# Mutations in a minibinder against a polymerase nucleotidyl transferase domain-containing protein

The target is a polymerase nucleotidyl transferase domain-containing protein from unclassified Elusimicrobiota, or possibly one domain of it.

Target sequence: MAKTQNKIKEIIKEYIVLLSQDIEIRKIILFGSFAKGKHYKDSDIDLAIISPDFRDKDHIENMKFLIYKTINLEGPPIEPLPYTPEEYKKCDSRSFLAEIKRTGKVIFSH

Starting binder: NREEFIRKLLKYLEPLFEEYREAQEKLSKYGSDSEMTNYIYKIRKEILRLLREIAKAAKEIKKKQ

All structures and effects described here are computed rather than measured.

## Step 1: Lys59Gln

Lys59Gln makes the design more likely to bind, by the model, and becomes the running best. On the binder's second helix, Lys59 rests against target Ile71 and hydrogen-bonds to Asn72; here glutamine keeps only the Ile71 contact. Binder Arg21 also loses its salt bridge to target Asp58, so the contacts do not explain the gain.

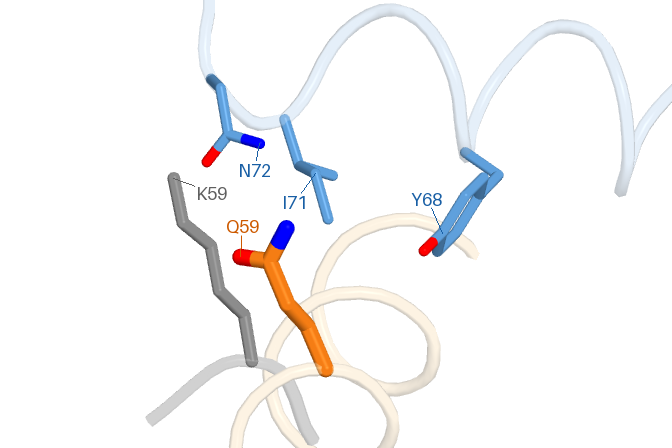
Lys59Gln near target Tyr68, Ile71 and Asn72, with the old side chain gray, the new one orange and target residues blue. In every panel, a dashed line is a polar contact in that particular model; only those that persist from model to model count as bonds in the text.

## Step 2: Arg21Tyr + Ser32Leu + Arg44Glu

The model finds this variant far more likely to bind, and all three mutations are carried forward. On the first helix, Tyr21 replaces an unengaged arginine, hydrogen-bonding to target Asp58 and lying against Ile60. In the loop, Leu32 covers target Asp92 and Arg94, where serine only grazed Arg94.

On the second helix, Glu44 gives up arginine's links to target Phe31, Asp46 and Glu79, keeps Leu81, and gains Met63 and a hydrogen bond to His59. Binder Tyr41 now reaches target Phe31 and Leu81. Added nonpolar contact may help, but no single mutation can be credited.

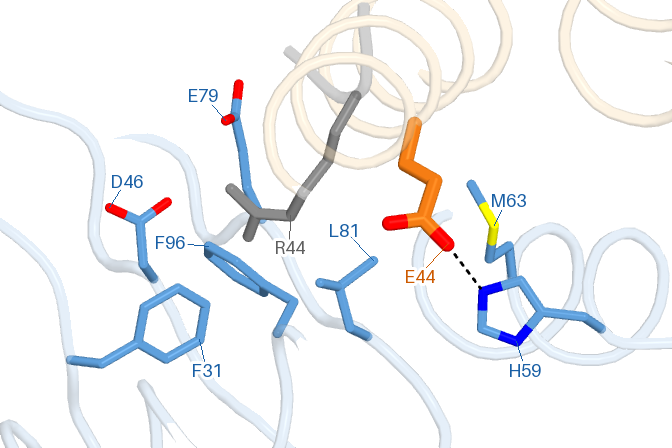
Arg44Glu among target Phe31, Asp46, His59, Met63, Glu79 and Leu81.

## Step 3: Leu32Phe + Leu51Val

This pair is predicted to be far less likely to bind than the running best. Before mutation, Leu32 meets target Asp92 and Arg94, and second-helix Leu51 meets target Lys64 and Ile67. The variant cannot be placed reliably, so its contacts are unknown.

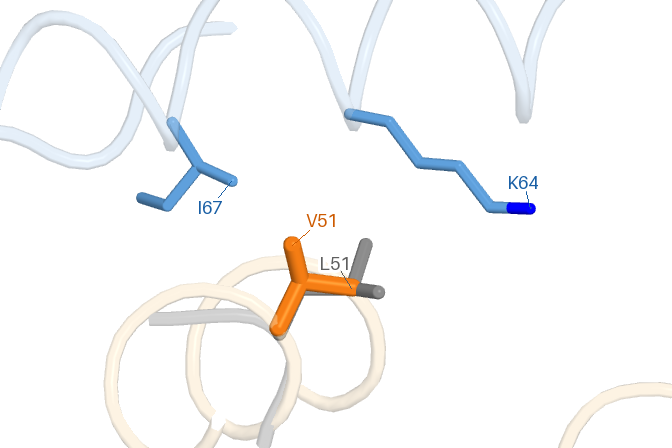
Leu51Val laid onto the earlier pose, beside target Lys64 and Ile67.

## Step 4: Leu32Val + Leu51Ala + Lys56Ala

By the model, binding is far less likely with these mutations. They shorten side chains that touch target Asp92 and Arg94, Lys64 and Ile67, and Ile71, respectively. Lost packing is a plausible cause, though no dependable pose emerges to confirm it.

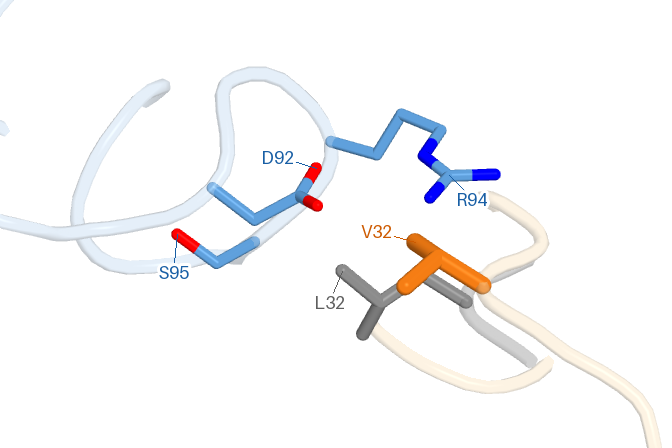
Leu32Val laid onto the earlier pose, near target Asp92, Arg94 and Ser95.

## Step 5: Leu48Phe

Leu48Phe alone leaves the design far less likely to bind in the model. Midway along the second helix, Leu48 sits against target Met63, Ile67, Glu79 and Pro80. Phenylalanine keeps these and adds Leu81, but binder Leu32 loses its target contacts and Arg49 its salt bridge to target Asp44. The ring may be too bulky here, disturbing the fit elsewhere.

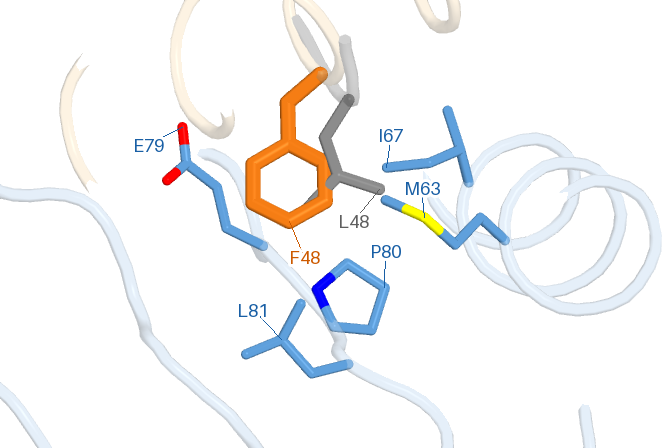
Leu48Phe against target Met63, Ile67, Glu79, Pro80 and Leu81.

## Step 6: Phe17His + Glu44Asp

The model rates this pair far less likely to bind. First-helix His17 still touches target Ile60, and the binder's new Asp44 retains glutamate's partners. However, binder Tyr20 and Tyr21 both lose Ile60, although Ile47 gains it. A more polar ring or a shorter acid may loosen this region; their effects cannot be separated.

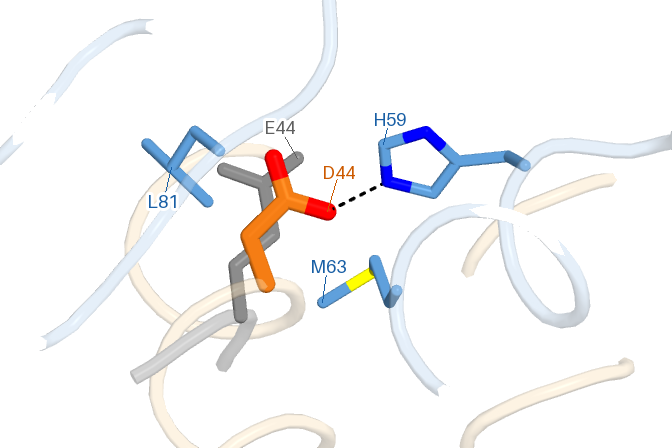
Glu44Asp beside target His59, Met63 and Leu81.

## Step 7: Tyr41Met + Leu51Ile

Binding becomes far less likely, according to the model. Methionine replaces a second-helix ring that lies against target Phe31, Leu81 and Phe96, while isoleucine changes the branching beside target Lys64 and Ile67. Both are hydrophobic, which hints that shape matters, but the variant's placement is too uncertain to say more.

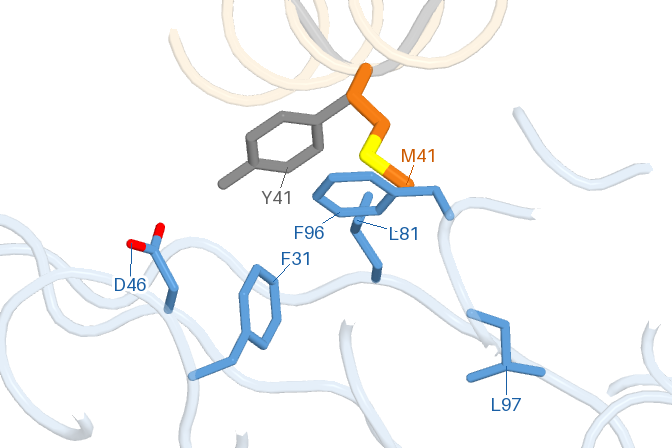
Tyr41Met laid onto the earlier pose, near target Phe31, Leu81 and Phe96.

## Step 8: Tyr21His + Tyr41Phe + Leu51Ile

This combination is also modelled as far less likely to bind. It shrinks the ring facing target Asp58 and Ile60, removes the hydroxyl from binder Tyr41 and repeats Leu51Ile. No reliable pose results. Leu51Ile, shared with step 7, is a suspect but is not isolated.

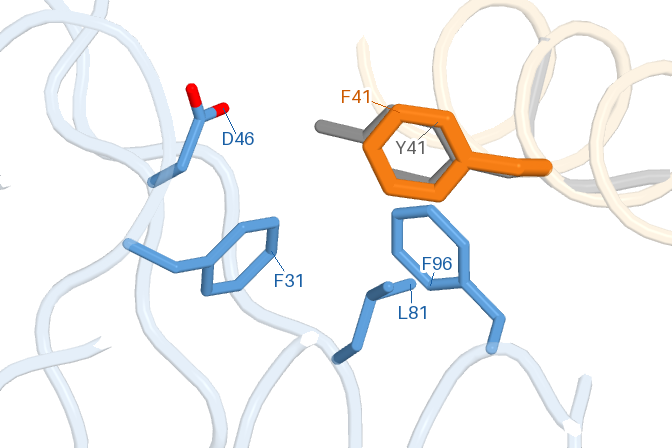
Tyr41Phe laid onto the earlier pose, near target Phe31, Asp46, Leu81 and Phe96.

## Step 9: Tyr41Arg

With Tyr41Arg, the model considers binding far less likely. Arginine keeps target Phe31 and Phe96 and forms a salt bridge with Asp46, but loses Leu81. Binder Leu48 also loses target Pro80, and Arg49 loses target Asp44. The new charge pair apparently cannot replace tyrosine's fit against this hydrophobic patch.

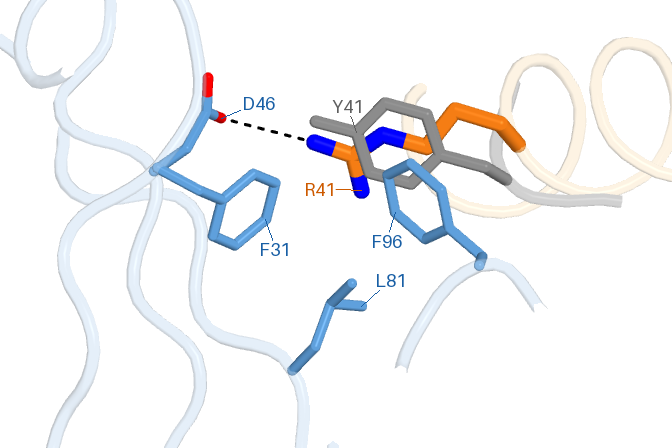
Tyr41Arg among target Phe31, Asp46, Leu81 and Phe96.

## Step 10: Ser34Lys

Ser34Lys leaves the design about as likely to bind, by the model, and is not kept. Neither side chain at this second-helix position makes a lasting target contact, which probably explains the indifference.

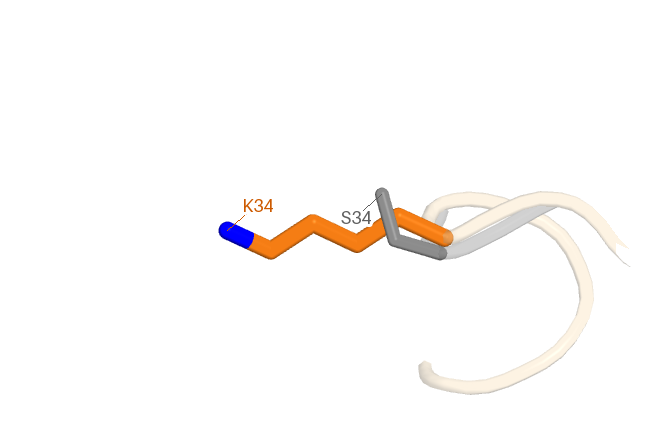
Ser34Lys, with no target residue close enough to be drawn.

## Step 11: Leu32Pro + Glu44Leu + Gln59Leu

These mutations make predicted binding far less likely. Pro32 keeps target Arg94 but not Asp92. Leu44 keeps target Leu81 and gains Phe96, but loses Met63 and the hydrogen bond to His59. Leu59 holds target Ile71 without the hydrogen bond that Gln59 makes to Asn72 in the running best. The binder shifts, and its Tyr21 no longer bonds to target Asp58, suggesting that these polar links help set the pose.

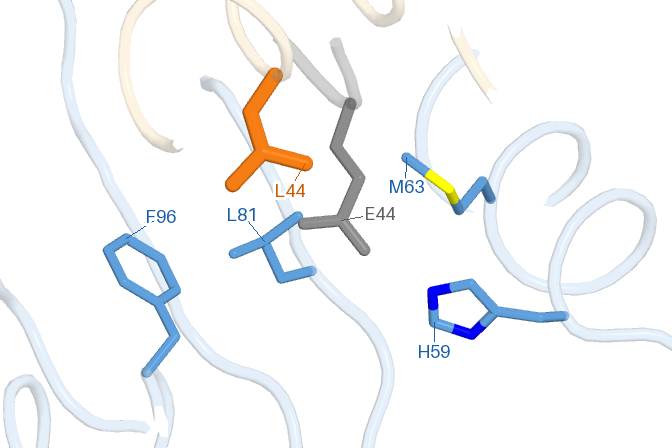
Glu44Leu near target His59, Met63, Leu81 and Phe96.

## Step 12: Tyr20His + Leu32Phe + Glu44Arg

In the model, this variant is far less likely to bind. It adopts a different pose, in which binder residues 20 and 44 abandon target His59 and its neighbors and only brush Phe96. Phe32 just grazes target Arg94. Changing both of these His59 partners may cause the move, though Leu32Phe could contribute.

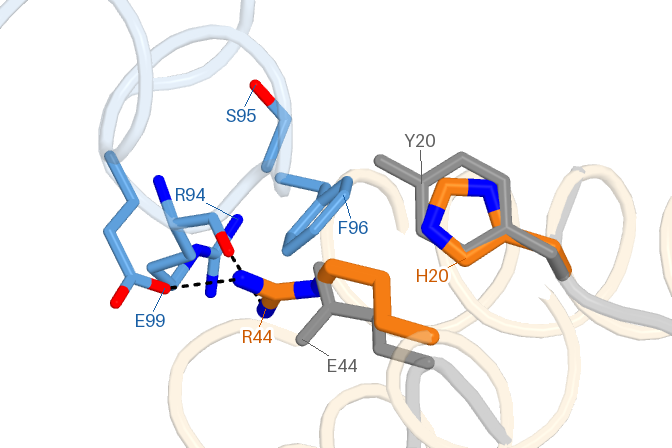
Glu44Arg and Tyr20His, with the old binder laid onto the new pose, near target Arg94, Ser95, Phe96 and Glu99.

## Step 13: Leu51Tyr + Ala58Glu

Together these make binding more likely, by the model, and give a new running best. Tyr51 keeps leucine's contacts with target Lys64 and Ile67 and extends to Tyr68. Further along the second helix, Glu58 replaces an unengaged alanine, lying against Tyr68 and hydrogen-bonding to it. Binder Ala55 also meets that ring. Surrounding Tyr68 seems to outweigh the loss of binder Arg49's salt bridges.

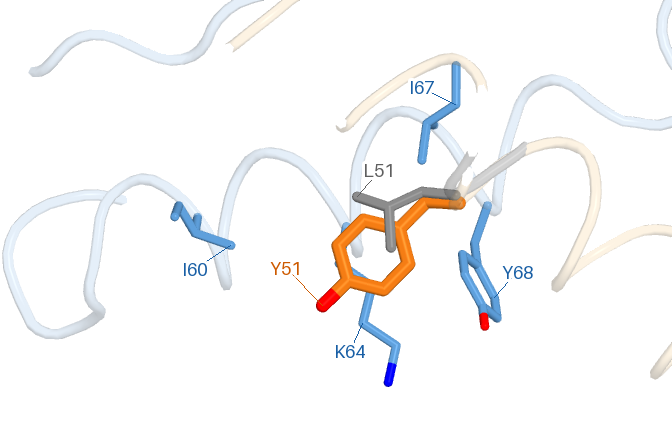
Leu51Tyr beside target Ile60, Lys64, Ile67 and Tyr68.

## Step 14: Ser34Lys + Thr37Ala + Ala55Gly

The modelled likelihood of binding is essentially unchanged, so the running best stands. Lys34 now pairs with target Glu99 but sits near the like-charged Arg102. Ala37 settles against target Ser95 and Phe96, improving on threonine's glancing contacts, while Gly55 loses most of alanine's contact with target Tyr68 and Ile71. Gains and losses may cancel.

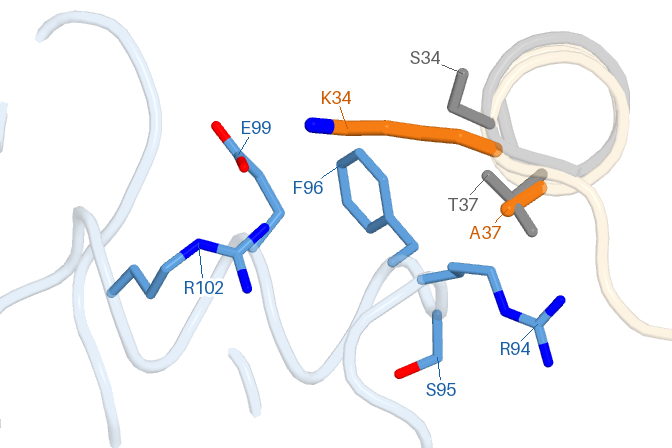
Thr37Ala and Ser34Lys near target Ser95, Phe96, Glu99 and Arg102.

## Step 15: Leu48Phe + Ala55Lys + Gln59Glu

The model judges this set far less likely to bind. Besides repeating Leu48Phe, it puts a long, charged side chain where alanine meets target Tyr68 and Ile71, and an acid where glutamine bonds to target Asn72. The pose is unresolved. Given step 5, Leu48Phe could be enough to explain the drop.

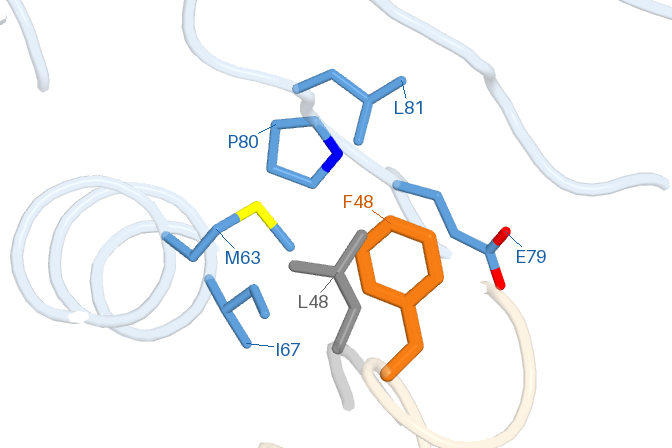
Leu48Phe near target Met63, Ile67, Glu79, Pro80 and Leu81.

## Step 16: Tyr51Phe

Tyr51Phe is about as likely to bind as the running best, by the model, and is not adopted. Phenylalanine retains target Lys64, Ile67 and Tyr68 and adds Ile60, so the tyrosine hydroxyl appears dispensable.

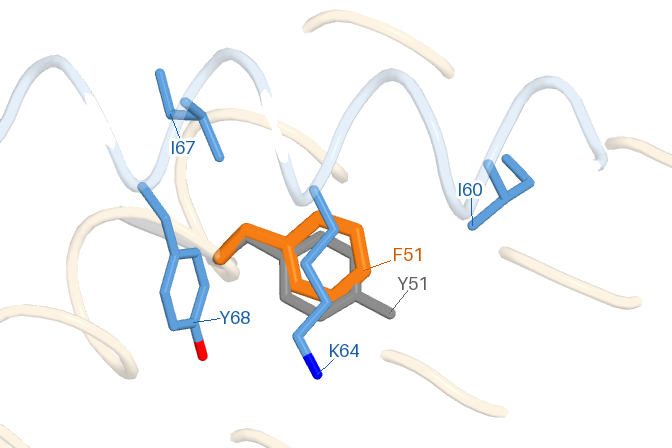
Tyr51Phe against target Ile60, Lys64, Ile67 and Tyr68.

## The final design

The best design comes from step 13 and carries Arg21Tyr + Ser32Leu + Arg44Glu + Leu51Tyr + Ala58Glu + Lys59Gln. The model places it confidently and finds it far more likely to bind than the start.

Final binder: NREEFIRKLLKYLEPLFEEYYEAQEKLSKYGLDSEMTNYIYKIEKEILRLYREIAKAEQEIKKKQ

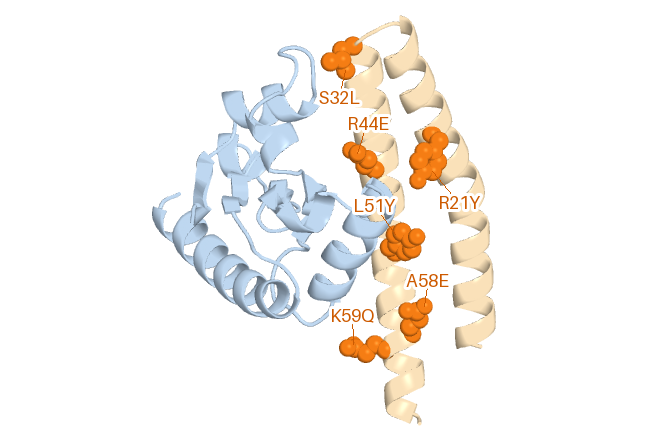
The final complex, with the target pale blue, the binder pale orange and side chains that differ from the start as orange spheres.

## What the predictions favor

The predictions favor a second helix with closely fitted hydrophobic side chains: Tyr41 against target Phe31, Leu81 and Phe96, Leu48 against Met63, Ile67 and Pro80, and tyrosine or phenylalanine at binder position 51 reaching target Tyr68. Binder Phe17, Tyr20 and Tyr21 cover target Ile60, and Leu32 covers the target loop around Arg94.

The favored design also hydrogen-bonds from binder to target through Tyr21 to Asp58, Tyr41 to Asp46, Glu44 to His59, Glu58 to Tyr68 and Gln59 to Asn72. Binder Lys45 and Arg52, never varied, supply positive charge to the target's acidic patch of Asp44, Asp46 and Glu79.

The clearest binder changes to avoid are arginine at 41 and phenylalanine at 48, each harmful alone despite making a new contact. Small or beta-branched residues at 51, and replacements for Leu32 or Glu44, also fare poorly in the model, though that evidence comes only from combined mutations.